# Designing a minibinder against a DUF3553 protein

The target, from a DUF3553 domain-containing protein of Ornithobacterium rhinotracheale: MQREEIRPFLVVQKFVPIPAKYLEPRQYIYEYGIVVQVLKQENNVEVLFSGRSWISFDNNHMLYHRVVVKREETDFIDLKKESR

The starting binder, 72 residues long: MSEEEEELIEEALEMAIEMAKEVASDSSNPMVLVIVYMNLPDGNKLKLPFVIRMSGGKLELNVEIKRLKKKQ

Folding the sequences together gives this model.
């Protein structure tokens, strides 16, 4: 059987580091999801993620904030298009 | 693993690296997650999450290959 019916589907997500004390509502955080609420304490921050319980992080605990999302359907190569 | 699967994975990896370099160019310590999904000829689905990190100008590549269950 041939493989010409197989089409890759790509999801590209770029994350940048962010200390927990700088988290804000509506940010998407790798492995945790969308921030709903942040309560800053003296030495830690309490963070509520969508669909989860509150989680406590040290202020300088490093997380990854999503800054780019691309979703592409391709015959392996759509990256040669100039208009993007 | 078949030869055809290995070729597809290598091609997907090359695409993932190229895309990661493109989106990472304006950040100092980015992590780029490129997930490639494909249907195999036998009807199974393959999920290739490529995690590509740049730290201090160095490229770090981590690959986990998972086969997705048919349902969901």

The site centres on an exposed target strand. Binder residues 31, 33, 35 and 37 form backbone hydrogen bonds with target Phe15, Gln13, Val11 and Phe9, respectively. The binder's first helix lies across target Phe76 and Val12, and the following loop meets target Lys14.

Every structure and every effect on binding described here is computed, not measured. Each variant is built on, and compared with, the best design so far, called the template. Mutations are always in the binder.

## The paired strand

The first variant has lysine in place of Val34, which touches target Leu10 and Val12, and threonine in place of Val36, which also touches that leucine. Predicted binding is reduced, and no reliable complex emerges. Adding charge and polarity against a hydrophobic patch is the likely cost.

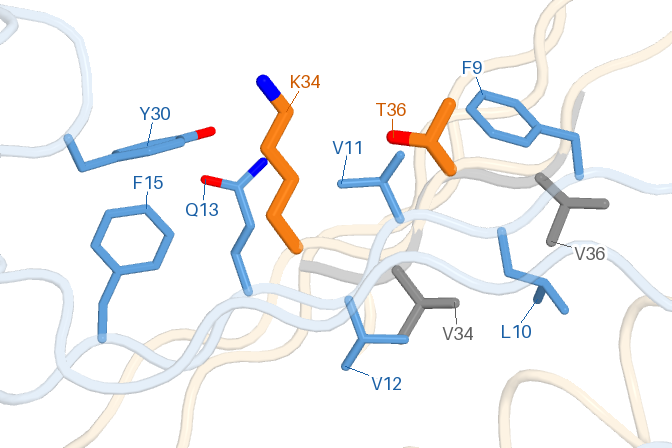
Lys34 and Thr36 overlaid on the template's pose near target Leu10 and Val12, with old side chains gray, new ones orange and target residues blue. Here and below, any dashes link polar atoms that lie close in one sampled model; the text counts only contacts that most of the models share.

Next come aspartate in place of Asn29, serine in place of Val32 and leucine in place of Asn39. The originals only graze the target, at Pro17 and Tyr64, Val12 through Lys14, and Ile6, respectively. Computed binding goes down. The binder's placement is too uncertain for contacts to explain why.

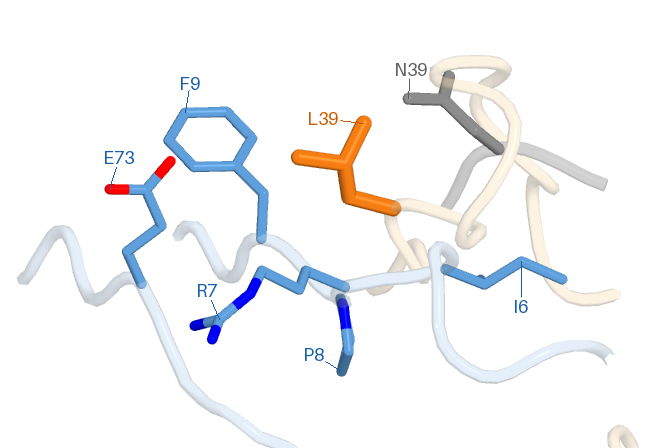
Leucine in place of Asn39, overlaid on the template's pose near target Ile6, Arg7 and Pro8.

Isoleucine in place of Met31 alters a side chain nestled against target Phe15, Tyr30 and Tyr64. This variant is predicted to bind better and becomes the template. Ile31 keeps the backbone bond and both tyrosines, though it stops packing against the phenylalanine. Its stiffer, beta-branched side chain probably suits the strand.

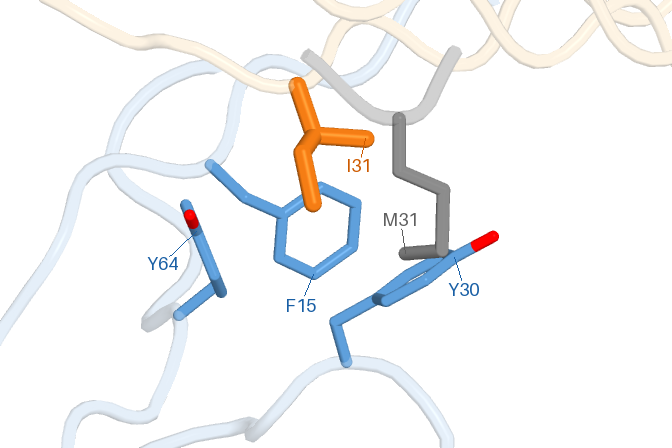
Isoleucine in place of Met31, beside target Phe15, Tyr30 and Tyr64.

Tryptophan in place of Ile31, at those same tyrosines, comes with leucine in place of Met15, which contacts target Leu10 and Phe76. Predicted affinity decreases sharply, leaving no dependable model of the complex. The bulky indole may not fit, but the helix mutation could also be responsible.

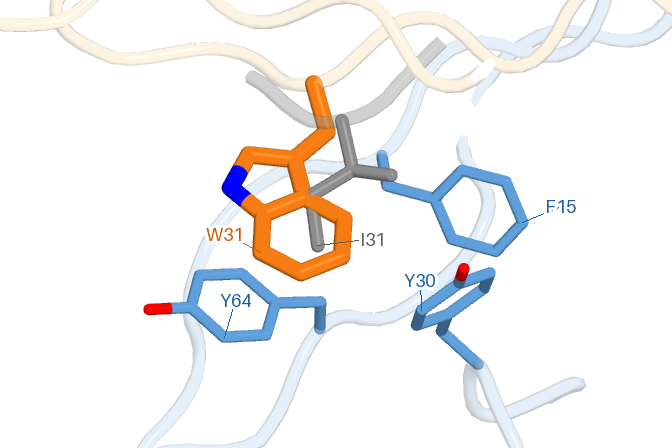
Tryptophan in place of Ile31, with target Phe15, Tyr30 and Tyr64.

## The helix, the loop and the start of the strand

The helix takes glutamine in place of Glu11, which touches target Lys80 and pairs with target Arg84, and phenylalanine in place of Met15, beside target Leu10 and Phe76. Predicted binding is essentially unchanged, so the template stays. Gln11 meets target Phe76 and Ile77, while Phe15 keeps the methionine's partners and adds target Thr74. New packing may offset the lost salt bridge.

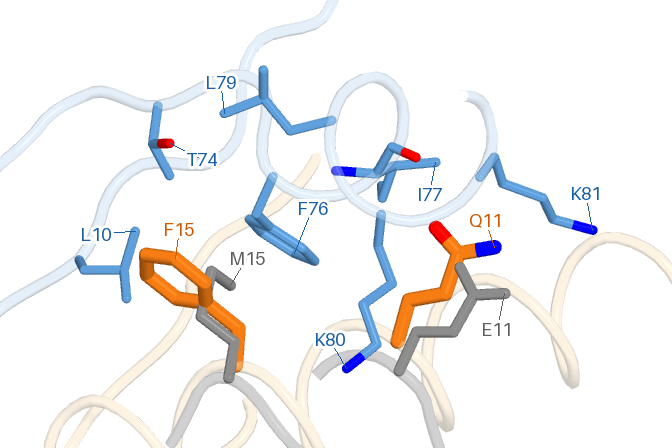
The binder's new Gln11 and Phe15, near target Leu10, Thr74, Phe76 and Ile77.

Alanine in place of Pro30, which rests on target Lys14, is paired with asparagine in place of Gly56, a loop residue without a lasting target contact. Computed binding goes up, and both mutations carry forward. Ala30 only brushes the target and Asn56 gains no partner, but binder Asn29 now lies against target Pro17. Removing the proline may let the strand settle, although neither mutation is tested alone.

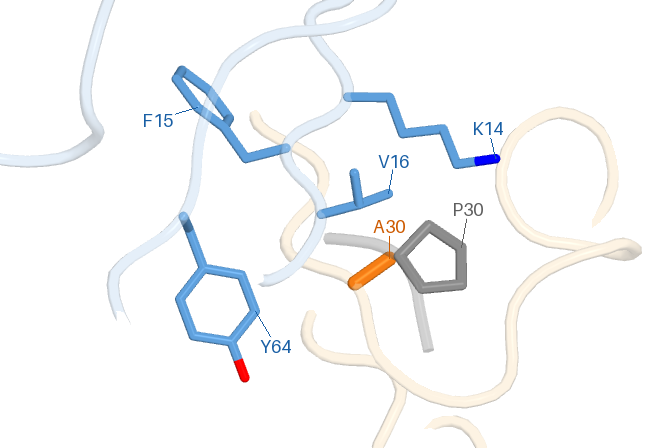
Alanine in place of Pro30, near target Lys14, Phe15, Val16 and Tyr64.

Another variant puts glycine in place of Ala12, which touches target Phe76, and glutamate in place of Asp26, which forms a salt bridge with target Lys14. It is a poorer predicted binder. Both contacts disappear. Glycine may loosen the helix, and the longer acid may hold its charge in the wrong place.

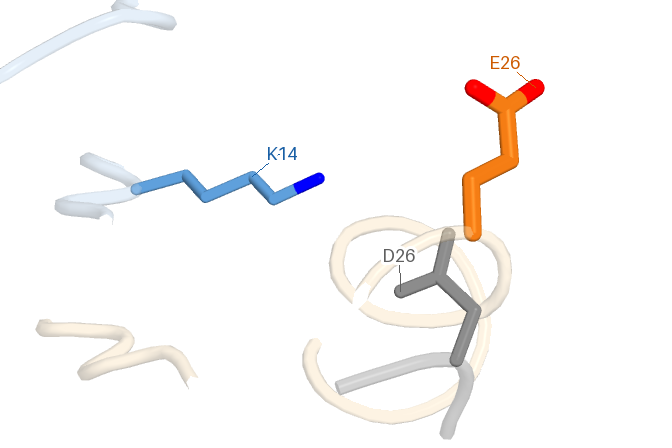
Glutamate in place of Asp26, with target Lys14.

Alanine in place of Val32 trims a residue in only light contact with target Val12 and Gln13. Predicted affinity decreases. Ala32 grazes just the glutamine, although binder Ile31 gains packing against target Phe15. Valine may matter partly because it favors a strand conformation more than alanine does.

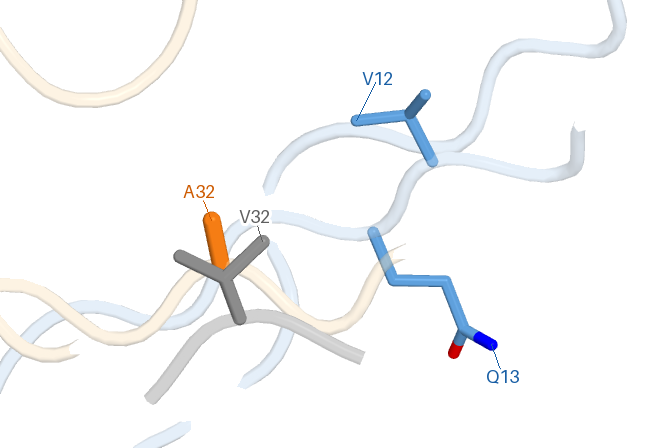
Alanine in place of Val32, near target Val12 and Gln13.

## Both faces of the strand and their surroundings

Three mutations arrive together: alanine in place of Leu8, alanine in place of Leu33 and threonine in place of Val36. The originals lie against target Phe76, Gln13 and Leu10, respectively. The variant is predicted to bind worse. Thr36 keeps its contact, but both alanines lose their side-chain packing, and binder Met38 and Asn39 let go of target Phe76 and Ile6. Thinner hydrophobic coverage is a plausible cause.

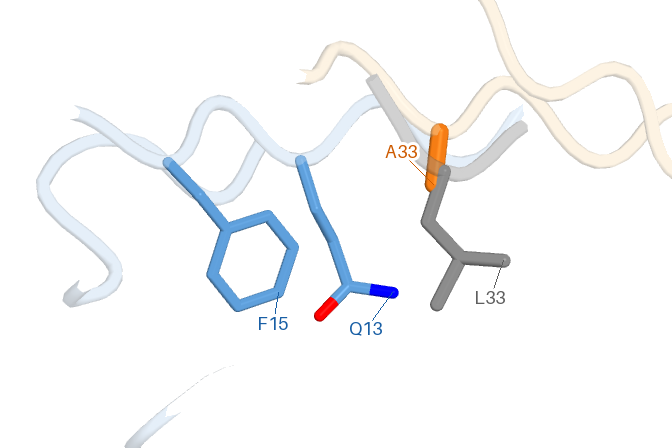
Alanine in place of Leu33, beside target Gln13 and Phe15.

Isoleucine in place of Val32, which skims target Val12 and Gln13, accompanies threonine in place of Ile35, whose backbone bonds to target Val11. Computed binding holds about level, and neither is kept. Ile32 reaches target Lys14 and Thr35 retains the bond. Both remain beta-branched, which may explain the tolerance.

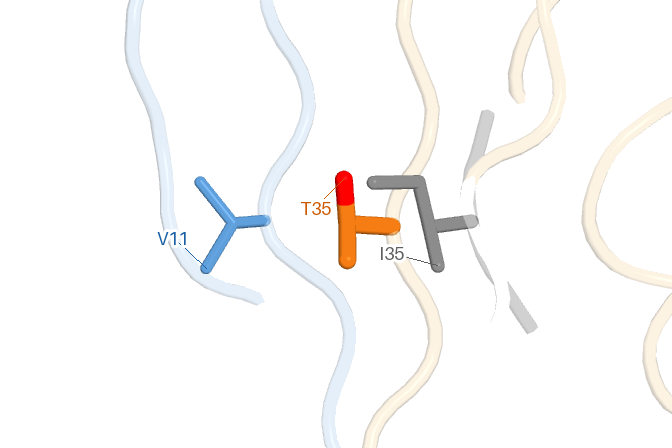
Threonine in place of Ile35, opposite target Val11.

Arginine in place of Glu7 reverses a charge at a helix position with no persistent target partner. Predicted affinity hardly moves, and the template stands. The arginine finds no partner either, presumably facing solvent.

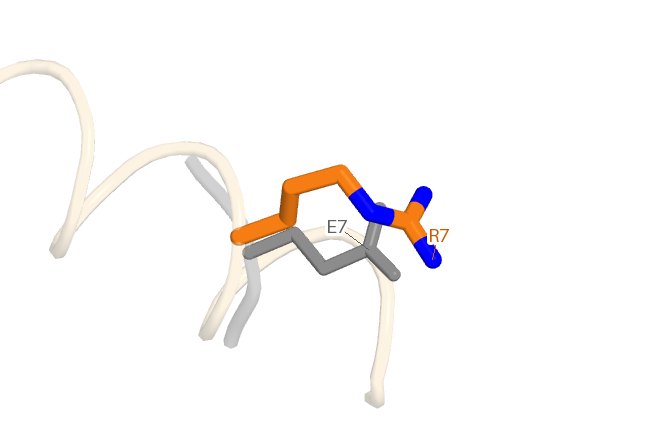
Arginine in place of Glu7, with no target residue near enough to show.

In the loop, aspartate in place of Ser27 changes a residue hydrogen-bonded to target Lys14. Predicted binding is about the same, so serine stays. Asp27 forms a salt bridge with the lysine while binder Asp26 loses its own, apparently an even trade.

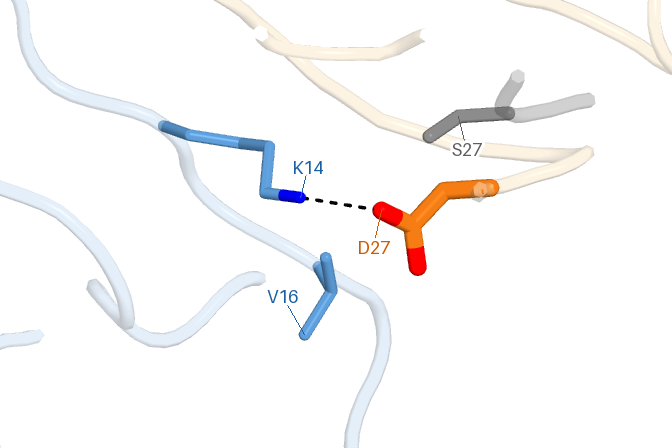
Aspartate in place of Ser27, near target Lys14 and Val16.

Valine in place of Ala12, against target Phe76, is combined with glutamine in place of Ile35, the backbone partner of target Val11. Computed binding goes down. Val12 of the binder adds target Pro8 and Gln35 keeps the backbone bond. Despite gains elsewhere, binder Leu33, Met38 and Asn39 lose packing, suggesting that the strand sits differently.

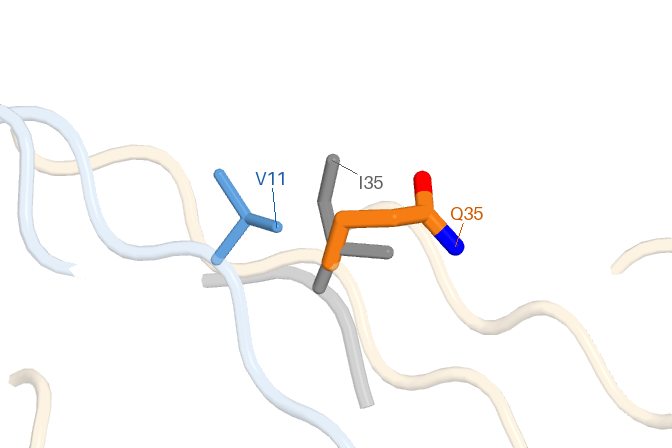
Glutamine in place of Ile35, opposite target Val11.

The next variant has tyrosine in place of Glu11, isoleucine in place of Ala12 and tyrosine in place of Ile31. In this template the glutamate grazes target Phe76, the alanine rests on it, and Ile31 contacts target Tyr30 and Tyr64. Predicted binding is effectively unchanged, and nothing carries forward. Tyr11 remains peripheral, Ile12 shifts to target Pro8, and Tyr31 adds packing against target Phe15. Gains may balance contacts lost by binder Leu33, Met38 and Asn39, and an aromatic ring can evidently fit at position 31.

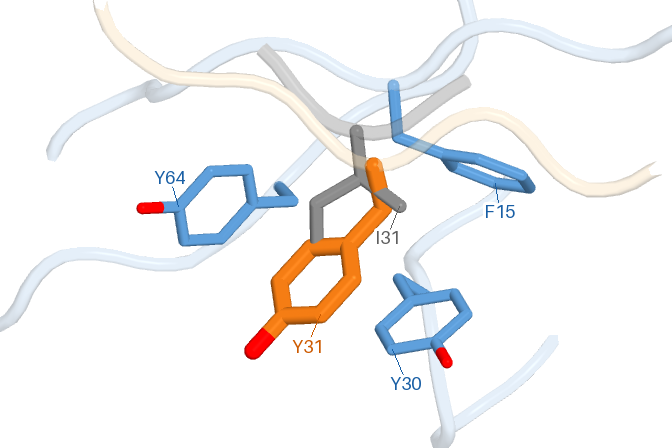
Tyrosine in place of Ile31, among target Phe15, Tyr30 and Tyr64.

Methionine in place of Ala30 comes with phenylalanine in place of both Ile35 and Tyr37. The alanine brushes the target around Lys14, the isoleucine pairs with target Val11, and the tyrosine covers target Phe9 and Val11. This is a far poorer predicted binder. Met30 meets target Lys14 and the backbone bonds survive, but Phe37 loses the valine. That small difference does not explain so large a drop.

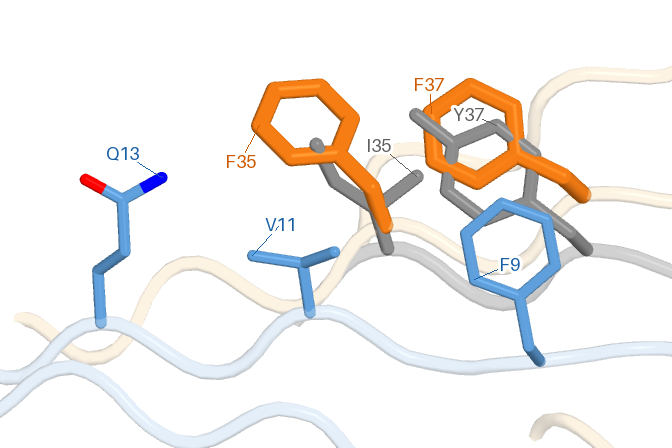
Phenylalanine in place of Ile35 and Tyr37, near target Phe9, Val11 and Gln13.

Then come lysine in place of Glu3, proline in place of Leu33 and threonine in place of Ile35. The glutamate has no regular partner, the leucine bonds to and lies against target Gln13, and the isoleucine pairs with target Val11. Predicted affinity increases, making this the template. Lys3 stays clear of the target and Thr35 keeps its bond. Pro33 retains the leucine's interactions, hydrogen bonding through its carbonyl since proline lacks an amide hydrogen, and adds target Phe15 and Tyr30. Its ring may suit that aromatic surface, though no variant isolates the effect.

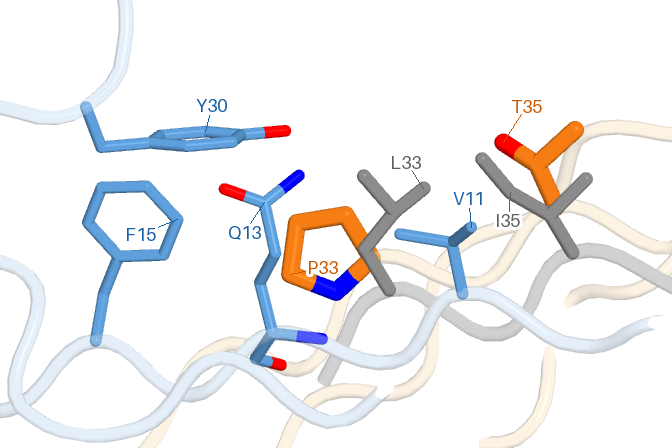
The binder's new Pro33 and Thr35, with target Val11, Gln13, Phe15 and Tyr30.

## The helix face and the rim

Binder Glu11 now forms salt bridges with target Arg3 and Lys80. Isoleucine in place of Glu11 is tried with aspartate in place of Ser27, at target Lys14, and threonine in place of Tyr37, over target Phe9 and Val11. Predicted binding is reduced. Ile11 touches target Leu79, Asp27 again takes over the salt bridge from binder Asp26, and Thr37 keeps only its backbone bond. Losing the helix's charge pairs and the aromatic cover could both contribute.

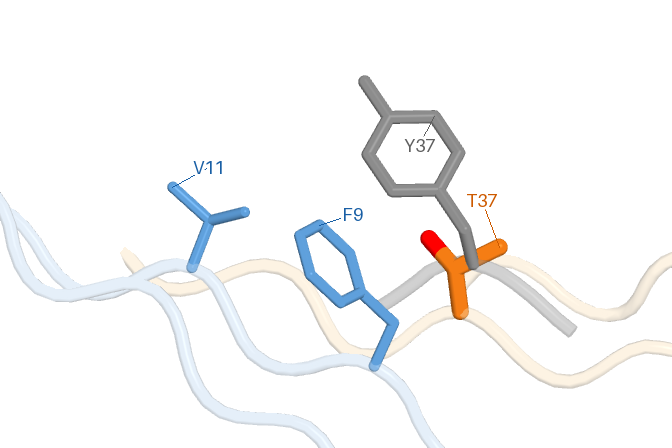
Threonine in place of Tyr37, beside target Phe9 and Val11.

Another helix variant carries methionine in place of Glu4, phenylalanine in place of Met15 and glycine in place of Ala24. Glu4 has no consistent contact, Met15 sits against target Phe76 and Leu79, and Ala24 skims target Lys14. Computed binding falls. Binder Phe15 contacts target Leu10, Thr74 and Phe76, as it did when tolerated earlier, while Met4 and Gly24 make only glancing contact. Glycine may weaken the helix, or the ring may suit this template less.

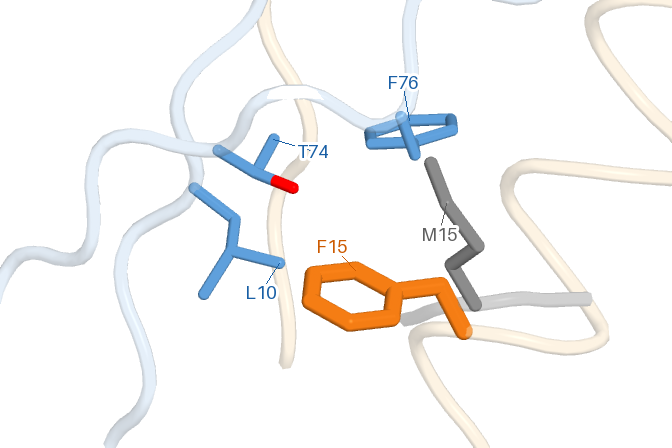
Phenylalanine in place of Met15 near target Leu10, Thr74 and Phe76, with the old binder overlaid on the new pose.

Serine in place of Glu7, off the interface, joins leucine in place of Met19 and tyrosine in place of Asp26. The methionine spans target Val12, Lys70 and Glu72, and the aspartate pairs with target Lys14. The combination is predicted to bind worse. Ser7 has no partner, Leu19 reaches only the valine, and Tyr26 just brushes the lysine. Shorter reach and the missing salt bridge are the likely costs.

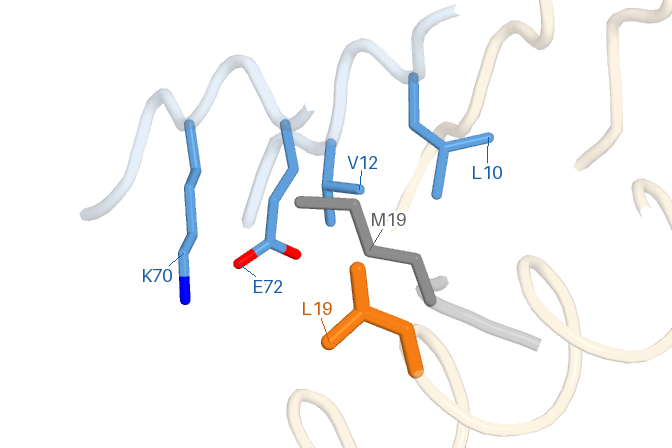
Leucine in place of Met19, near target Leu10, Val12, Lys70 and Glu72.

## The whole interface

The best design carries Lys3, Ala30, Ile31, Pro33, Thr35 and Asn56, and is predicted to bind far better than the start.

Its sequence: MSKEEEELIEEALEMAIEMAKEVASDSSNAIVPVTVYMNLPDGNKLKLPFVIRMSNGKLELNVEIKRLKKKQ

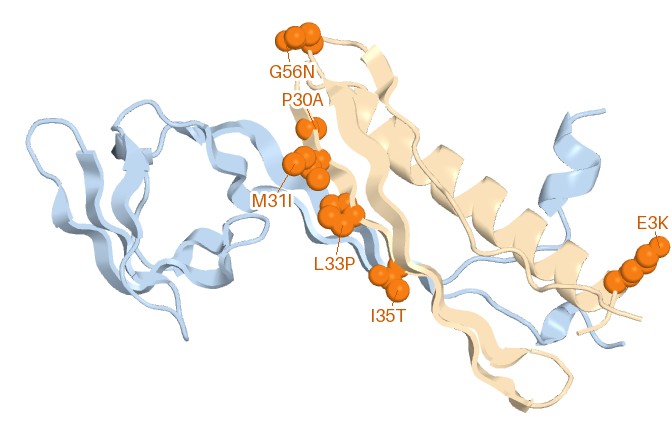
The final complex, with the target pale blue, the binder pale orange and side chains that differ from the start as orange spheres.

The predictions favor a binder strand paired with target Phe9 through Phe15. Along it, they prefer isoleucine at 31, with proline at 33 in the best combination, against the target's aromatic cluster. Beta-branched residues suit 32 and 35, while valines at 34 and 36 and tyrosine at 37 cover the hydrophobic stretch.

On the helix, the favored design surrounds target Phe76 with Leu8, Ala12 and Met15, and keeps Glu11 for charge pairing and Met19 for reach. In the loop, one aspartate facing target Lys14 appears sufficient.

The predictions argue against shrinking binder Val32. With less certainty, because these mutations come in groups, they also disfavor glycine in the helix, tryptophan at 31, polar residues at 34 and 36, glutamine or phenylalanine at 35, and replacing Asp26 or Tyr37.